User: The target is a bacterial YafQ family toxin from a type II toxin-antitoxin system.

Target sequence: MPSKKPINSKRTNLPRASDFTKDFLNDWQRLVKTGRYDMVRLKEVMLLLIANNEPLGAEWKDHELKGNWAGFRELHVGGDFLLIYKIQTITKFETVYFTRAGTHSELFE

Starting nanobody, numbered sequentially along the chain: QVQLVETGGGLVQPGGSLRLSCTASGFTDDPLPERWVRQAPGKGLEWLSGILHASGSRTYADSVKGRFTISRDNAKNTLYLQMNSLQPDDTAVYFCAARSLEIIIDTNKLRVREYWGQGTQVTVSS

The predicted pose of the binder on its target:
Amino acid sequence: MPSKKPINSKRTNLPRASDFTKDFLNDWQRLVKTGRYDMVRLKEVMLLLIANNEPLGAEWKDHELKGNWAGFRELHVGGDFLLIYKIQTITKFETVYFTRAGTHSELFE
Amino acid sequence: QVQLVETGGGLVQPGGSLRLSCTASGFTDDPLPERWVRQAPGKGLEWLSGILHASGSRTYADSVKGRFTISRDNAKNTLYLQMNSLQPDDTAVYFCAARSLEIIIDTNKLRVREYWGQGTQVTVSS
């Protein structure tokens, strides 16, 4: 089964291992039940983070969080719909931990 | 059952053009086919291009940027690769691929599945 390679033969990025928190699972179930959120687009960006072929495009507004969320990253799936995740690197291996998903109000207020 | 079928490969002279198609069937969830990869004789796999299903945002490997164009027709469940200015180094088997992501609630597991077409041969030769 073919695997992805980075942009050129001089560099390789390995796919990330993936996992999720219990809170993320609860968020996911809530979002599916509510039915107002672009779950297709959420799945797409999760797959991009796992594949790790290239940095996320600017449209995702991906950035580090501060304060109580230091060490986590946030991106915008669309509008007020956010994904919070964390990348942990041990040697050359990275794991993406999907941590929370929802609106700004649901996640911060 | 998910199936991807590539068409449009063949023999072409240097400088020529080909358009590859990848038609998908059997998907119940997104995403649909979203990337092209090739394998030249005796070489490893090379990712070429990808397209986001929802936004249509497109990315390209440097080796093909400016010459290849990825596109998608959602009504036909078909992914395309327009290849222009083909050269002998572009000779390879070209694959389309899709990934789907599932959260399996009963086991609290995240599952990524990959789906690949059979590949279509592109040969660039005088």
């Amino acid at each position: 089964m073919p695997s992805k390679k980075p942009i050129n033969s001089k560099r390789t990025n390995l796919p990330r291992a993936s996992d999720f928190t219990k809170d993320f699972l609860n968020d996911w179930q809530r979002l599916v039940k509510t039915g107002r959120y672009d779950m297709v687009r959420l799945k797409e960006v999760m797959l991009l983070l796992i594949a790790n072929n290239e940095p996320l495009g600017a449209e995702w507004k991906d950035h580090e969080l501060k304060g109580n969320w230091a060490g986590f990253r946030e991106l915008h799936v669309g509008g007020d719909f956010l994904l919070i995740y964390k990348i942990q690197t041990i040697t050359k291996f990275e794991t993406v931990y999907f941590t929370r998903a929802g609106t700004h109000s649901e996640l911060f207020e | 059952q998910v199936q991807l079928v590539e068409t449009g490969g063949g023999l072409v002279q240097p400088g020529g053009s080909l358009r590859l198609s990848c038609t998908a069937s059997g998907f119940t969830d997104d995403p649909l086919p979203e990337r092209w990869v090739r394998q030249a004789p005796g070489k490893g796999l090379e990712w070429l291009s990808g397209i986001l299903h929802a936004s249509g945002s497109r990315t390209y490997a440097d080796s093909v940027k400016g010459r290849f164009t990825i596109s998608r027709d959602n009504a036909k469940n078909t992914l395309y690769l327009q290849m222009n200015s083909l050269q002998p180094d572009d000779t390879a088997v070209y694959f389309c691929a899709a990934r789907s992501l599932e959260i399996i609630i009963d086991t609290n597991k995240l599952r990524v599945r990959e789906y690949w077409g059979q590949g279509t041969q592109v040969t660039v030769s005088s």

All structures and effects discussed here are computed predictions, with no binding measurements behind them.

The binder's Leu110, in CDR3, rests against the target's Ser18, Phe20 and Phe98. Will L110W let the binder engage the target more strongly?

Advisor: No, less strongly, according to the prediction. The variant has no reliable placement on the target, perhaps because tryptophan is too bulky for the space leucine fills. Leu110 stays.

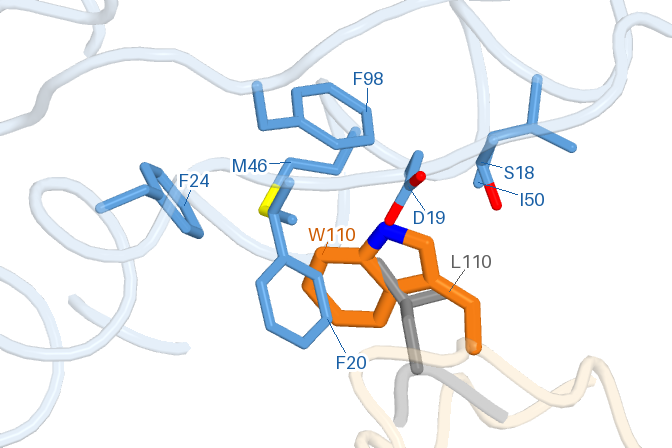
L110W is shown near target Ser18, Phe20 and Phe98, with the old side chain gray, the new one orange and target residues blue. In every panel, a dashed line is a polar contact in that particular model; the discussion ignores those that don't recur across predictions.

User: Arg35, in the binder's CDR1, has no consistent target contact. Is the binder worse after R35V?

Advisor: Yes, it is predicted to bind worse, so Arg35 stays. Its position on the target becomes uncertain, and the contacts do not explain why.

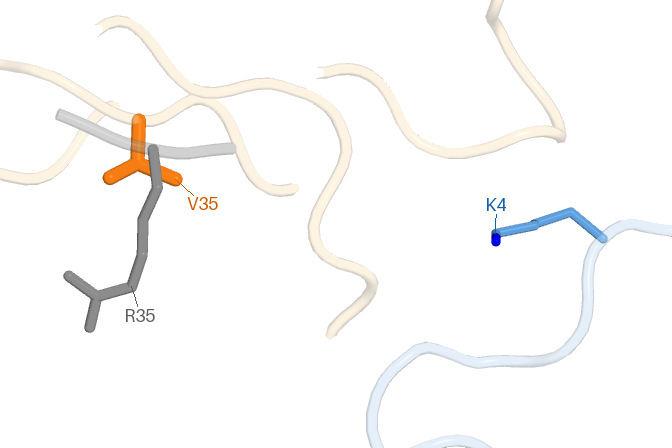
R35V is shown with target Lys4.

User: In CDR3, Ser100 grazes target Leu47, while Glu114 has no steady partner. Would S100F with E114F be a step backward?

Advisor: Yes, predicted binding worsens, and the pair is dropped. No dependable binding arrangement emerges. The large rings may be hard to accommodate, but neither can be blamed individually.

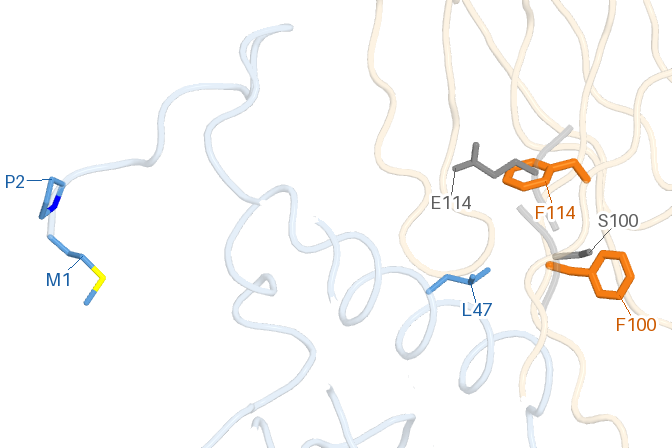
S100F and E114F are shown with target Met1, Pro2 and Leu47.

User: Asp30 in CDR1 lightly brushes target Val40 and Lys43. Could D30E weaken the interaction?

Advisor: Unlikely; it is expected to stay similar. Glu30 makes no steady target contact, and keeping the same charge at a marginal position probably changes little. The starting design remains the best so far.

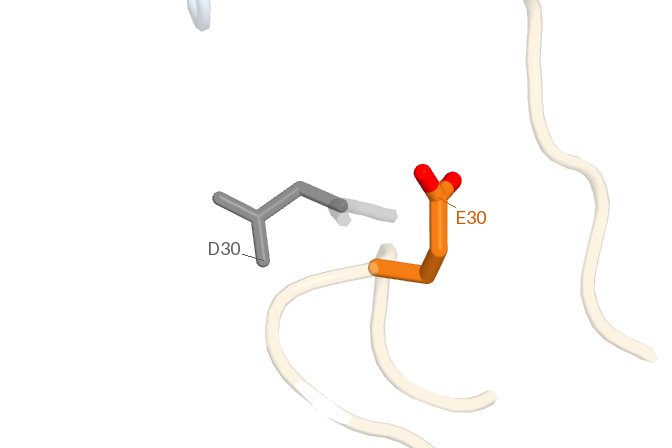
D30E is shown with the old binder laid onto the new pose and no target residue close enough to draw.

User: Back in CDR3, Leu110 meets target Ser18, Phe20 and Phe98, and Glu114 lacks a regular contact. Will L110W with E114V make the binder hold on more strongly?

Advisor: No, the modelled hold is weaker, and neither replacement is kept. The binder cannot be placed with confidence. L110W is unfavorable alone, so it may account for this too, and E114V does not rescue it.

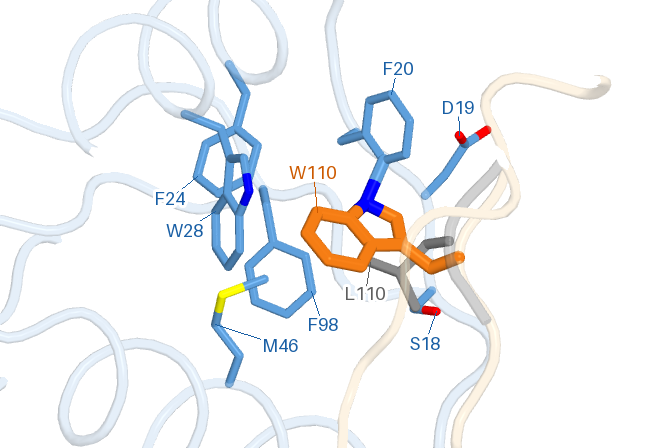
L110W is shown among target residues including Phe20, Phe24, Trp28 and Phe98.

User: Arg99 in CDR3 only just reaches target Leu47 and Ala51. Does R99I give a worse binder than the best design so far?

Advisor: Yes, it is computed to bind worse and is set aside. No clear pose emerges. Isoleucine might seem suited to those nonpolar neighbors, so the contacts leave this result unexplained.

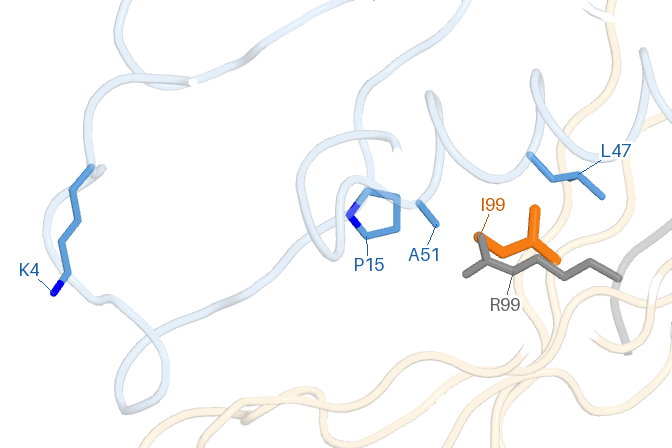
R99I is shown with target Lys4, Pro15, Leu47 and Ala51.

User: Leu52 in CDR2 lies against target Leu48, and Leu110 in CDR3 against target Ser18, Phe20 and Phe98. Would L52Y with L110Y set the binder back?

Advisor: Yes, binding worsens in the prediction, so both leucines stay. The variant's placement is unreliable. Tyrosine is larger and more polar and may fit either patch poorly, though the two effects cannot be separated.

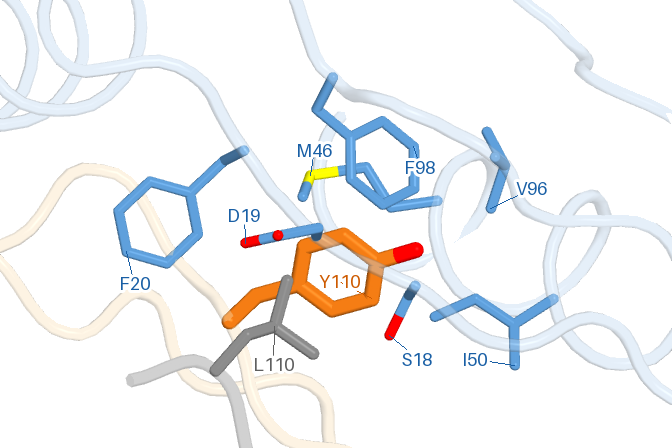
L110Y is shown near target Phe20, Met46, Ile50 and Phe98, with the variant laid onto the earlier design's pose.

User: Neither Pro33 in CDR1 nor Ser57 in CDR2 keeps a contact with the target. Could P33L with S57K weaken the interaction?

Advisor: Unlikely; it is predicted to strengthen it greatly, making this the best design so far. Leu33 packs against target Leu47 and Leu48, and Lys57 forms a salt bridge with target Glu59.

The binder also shifts. Its Pro31 meets target Lys43, and its framework Trp47 touches and hydrogen-bonds to target Asn53. Its His53 loses a backbone hydrogen bond to target Glu44, and its Val112 leaves target Leu47. Covering nonpolar surface and pairing opposite charges could both help, but neither replacement can take sole credit.

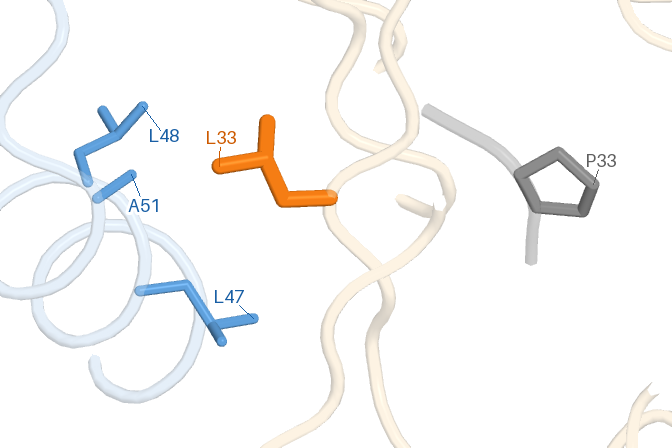
P33L is shown with target Leu47, Leu48 and Ala51, with the old binder laid onto the new pose.

User: In that design, Asn108 of CDR3 touches target Leu25. Will N108W let the binder engage more strongly?

Advisor: No, about as strongly, by prediction. Trp108 reaches target Phe20 and Lys22 as well as Leu25, but the wider contact brings no clear benefit. The replacement is not carried forward.

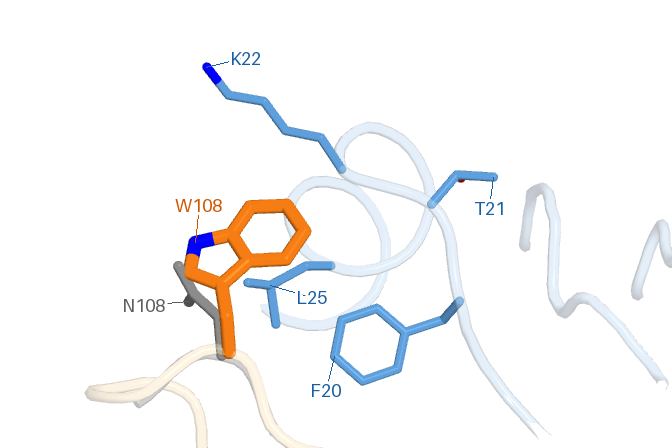
N108W is shown with target Phe20, Thr21, Lys22 and Leu25.

User: Leu52 in CDR2 now sits against target Glu44 and Leu48. Is the binder worse after L52V?

Advisor: Yes, it is expected to bind worse, so Leu52 stays. Valine still touches target Leu48 but no longer Glu44. Binder Pro31 picks up contact with that glutamate, while binder Ser55 loses its backbone hydrogen bond to it, and binder Trp47 loses both its packing and its hydrogen bond with target Asn53. Leucine's extra reach probably helps seat this whole region.

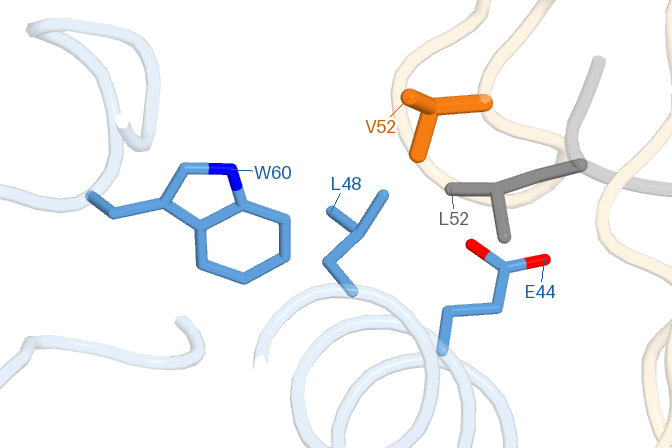
L52V is shown with target Glu44, Leu48 and Trp60.

User: In CDR3, Arg99 now lies against target Pro15, Leu47 and Ala51, and Lys109 skims target Phe20. Would R99L with K109R be a step backward?

Advisor: No, it is a predicted step forward, and both join the best design so far. Leu99 contacts target Leu47, Ile50 and Ala51, while Arg109 still only skims Phe20. The pose shifts, bringing binder Trp47 against target Glu54.

Leucine plausibly suits this nonpolar patch, although its effect is not isolated. Hydrophobicity alone seems insufficient, since isoleucine here fares worse in the starting design. Side-chain shape or the altered pose may matter.

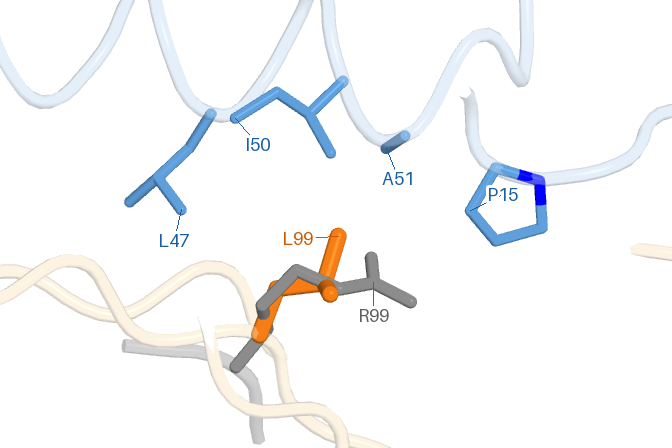
R99L is shown with target Pro15, Leu47, Ile50 and Ala51.

User: Leu52 in CDR2 touches target Glu44 and Leu48, and Leu101 in CDR3 touches target Lys43, Met46 and Leu47. Could L52H with L101D weaken the interaction?

Advisor: Yes, the modelled interaction is far weaker, and the pair is dropped. No trustworthy pose remains. Putting polar or charged groups against a largely nonpolar helix face is probably costly, though each replacement's share is unknown.

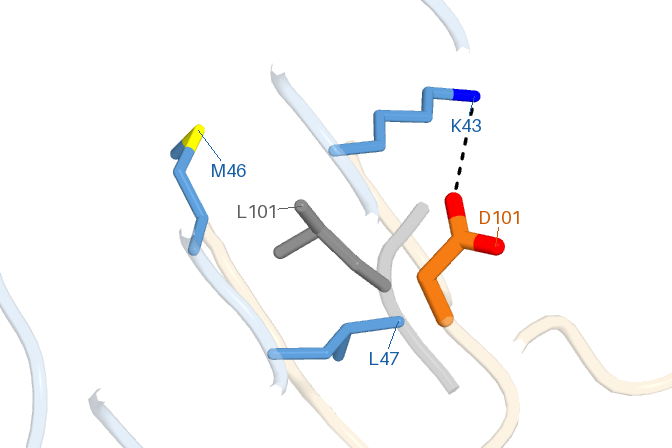
L101D is shown with target Lys43, Met46 and Leu47.

User: Take binder Leu101 alone, against target Lys43, Met46 and Leu47. Will L101P make the binder engage more strongly?

Advisor: No, far less strongly in the prediction, so Leu101 stays. Of those partners, proline keeps only Leu47. A new backbone hydrogen bond from framework Leu45 to target Thr12 does not compensate. Proline likely lacks the reach to cover the patch and may also distort the loop.

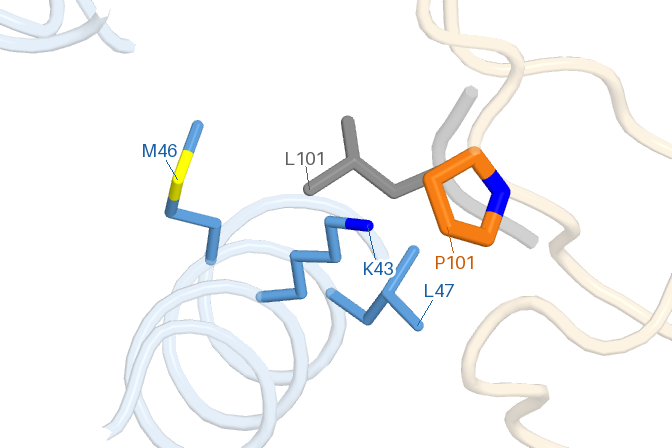
L101P is shown with target Lys43, Met46 and Leu47.

User: Leu33 in CDR1 spans target Leu47 and Leu48. Is the L33V variant a worse binder than the best design so far?

Advisor: Yes, its computed binding is worse, and Leu33 is retained. Valine touches target Leu47 but loses Leu48, and the binder's own Lys43 comes near the target's Lys10, a like charge. Leucine's length appears useful for covering both target leucines.

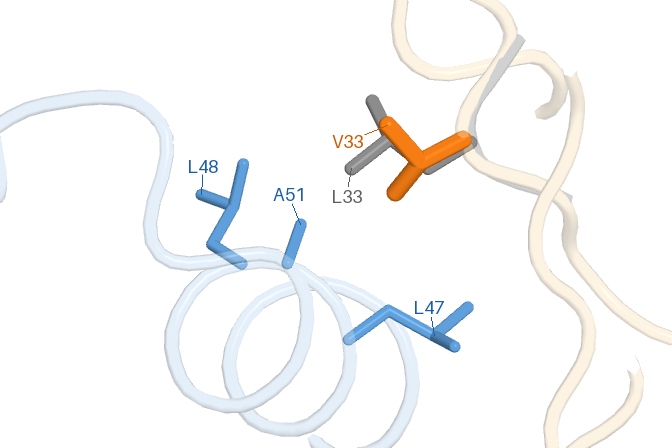
L33V is shown with target Leu47, Leu48 and Ala51.

User: Asn108 in CDR3 still rests on target Leu25. Would N108P be a step backward?

Advisor: No, predicted binding improves, and this becomes the best design so far. Pro108 touches the same Leu25, so no new partner explains the gain. Proline may hold the loop in a shape that suits the target.

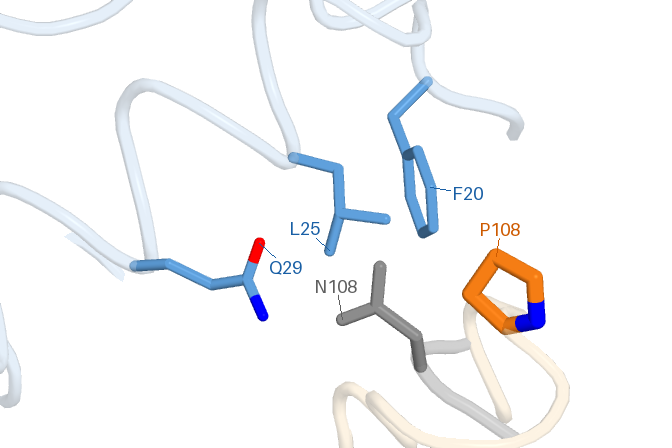
N108P is shown with target Phe20, Leu25 and Gln29.

User: Ile105 in CDR3 leans on target Gln29. Could I105V weaken the interaction?

Advisor: Unlikely; it is predicted to stay similar. Valine keeps the Gln29 contact, suggesting that isoleucine's extra carbon adds little. The design retains Ile105.

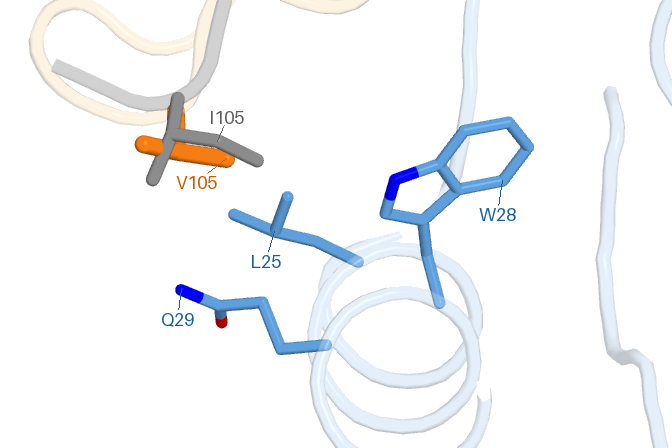
I105V is shown with target Leu25, Trp28 and Gln29.

User: Which design is best overall?

Advisor: The one carrying P33L, S57K, R99L, N108P and K109R. It is predicted to bind far better than the starting nanobody, and its interface is modelled with confidence.

Final sequence: QVQLVETGGGLVQPGGSLRLSCTASGFTDDPLLERWVRQAPGKGLEWLSGILHASGKRTYADSVKGRFTISRDNAKNTLYLQMNSLQPDDTAVYFCAALSLEIIIDTPRLRVREYWGQGTQVTVSS

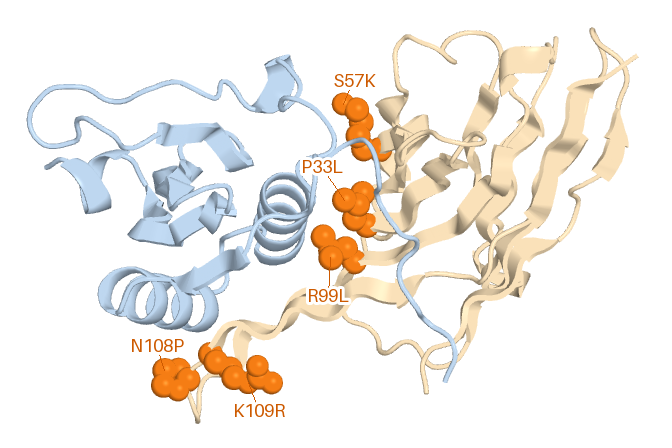
The final complex is shown with the target pale blue, the binder pale orange and the side chains that differ from the start as orange spheres.

User: What does this target want from a binder?

Advisor: The predictions favor leucine-sized nonpolar side chains along the target helix running from Lys43 to Ala51. Binder Leu33, Leu99 and Leu101 converge on target Leu47, while binder Leu33 and Leu52 cover target Leu48. CDR3 extends the interface, with Leu110 against target Phe20 and Phe98, Ile103 against target Trp28, and Pro108 beside target Leu25, where rigidity seems more useful than size. Binder position 105 accepts isoleucine or valine.

Polar partners border this core in the favored design. Binder Lys57 pairs with target Glu59, binder Glu114 pairs with target Lys5, and binder Ala54 and Ser55 hydrogen-bond to target Glu44. In the framework, Trp47 lies against target Asn53 and Glu54, and Leu45, Phe95 and Trp116 meet the target's N-terminal loop around Pro6. The individual worth of these contacts is not established.

The predictions argue against shortening binder Leu33 or Leu52 to valine, putting proline at 101, or putting tryptophan at 110. R35V and R99I are also unfavorable in the starting design. Tyrosines at 52 and 110, phenylalanines at 100 and 114, and histidine at 52 with aspartate at 101 are disfavored as pairs. Overall, the modelled target prefers aliphatic side chains long enough to cover its nonpolar patches, and none of the variants that add aromatic bulk improves predicted binding.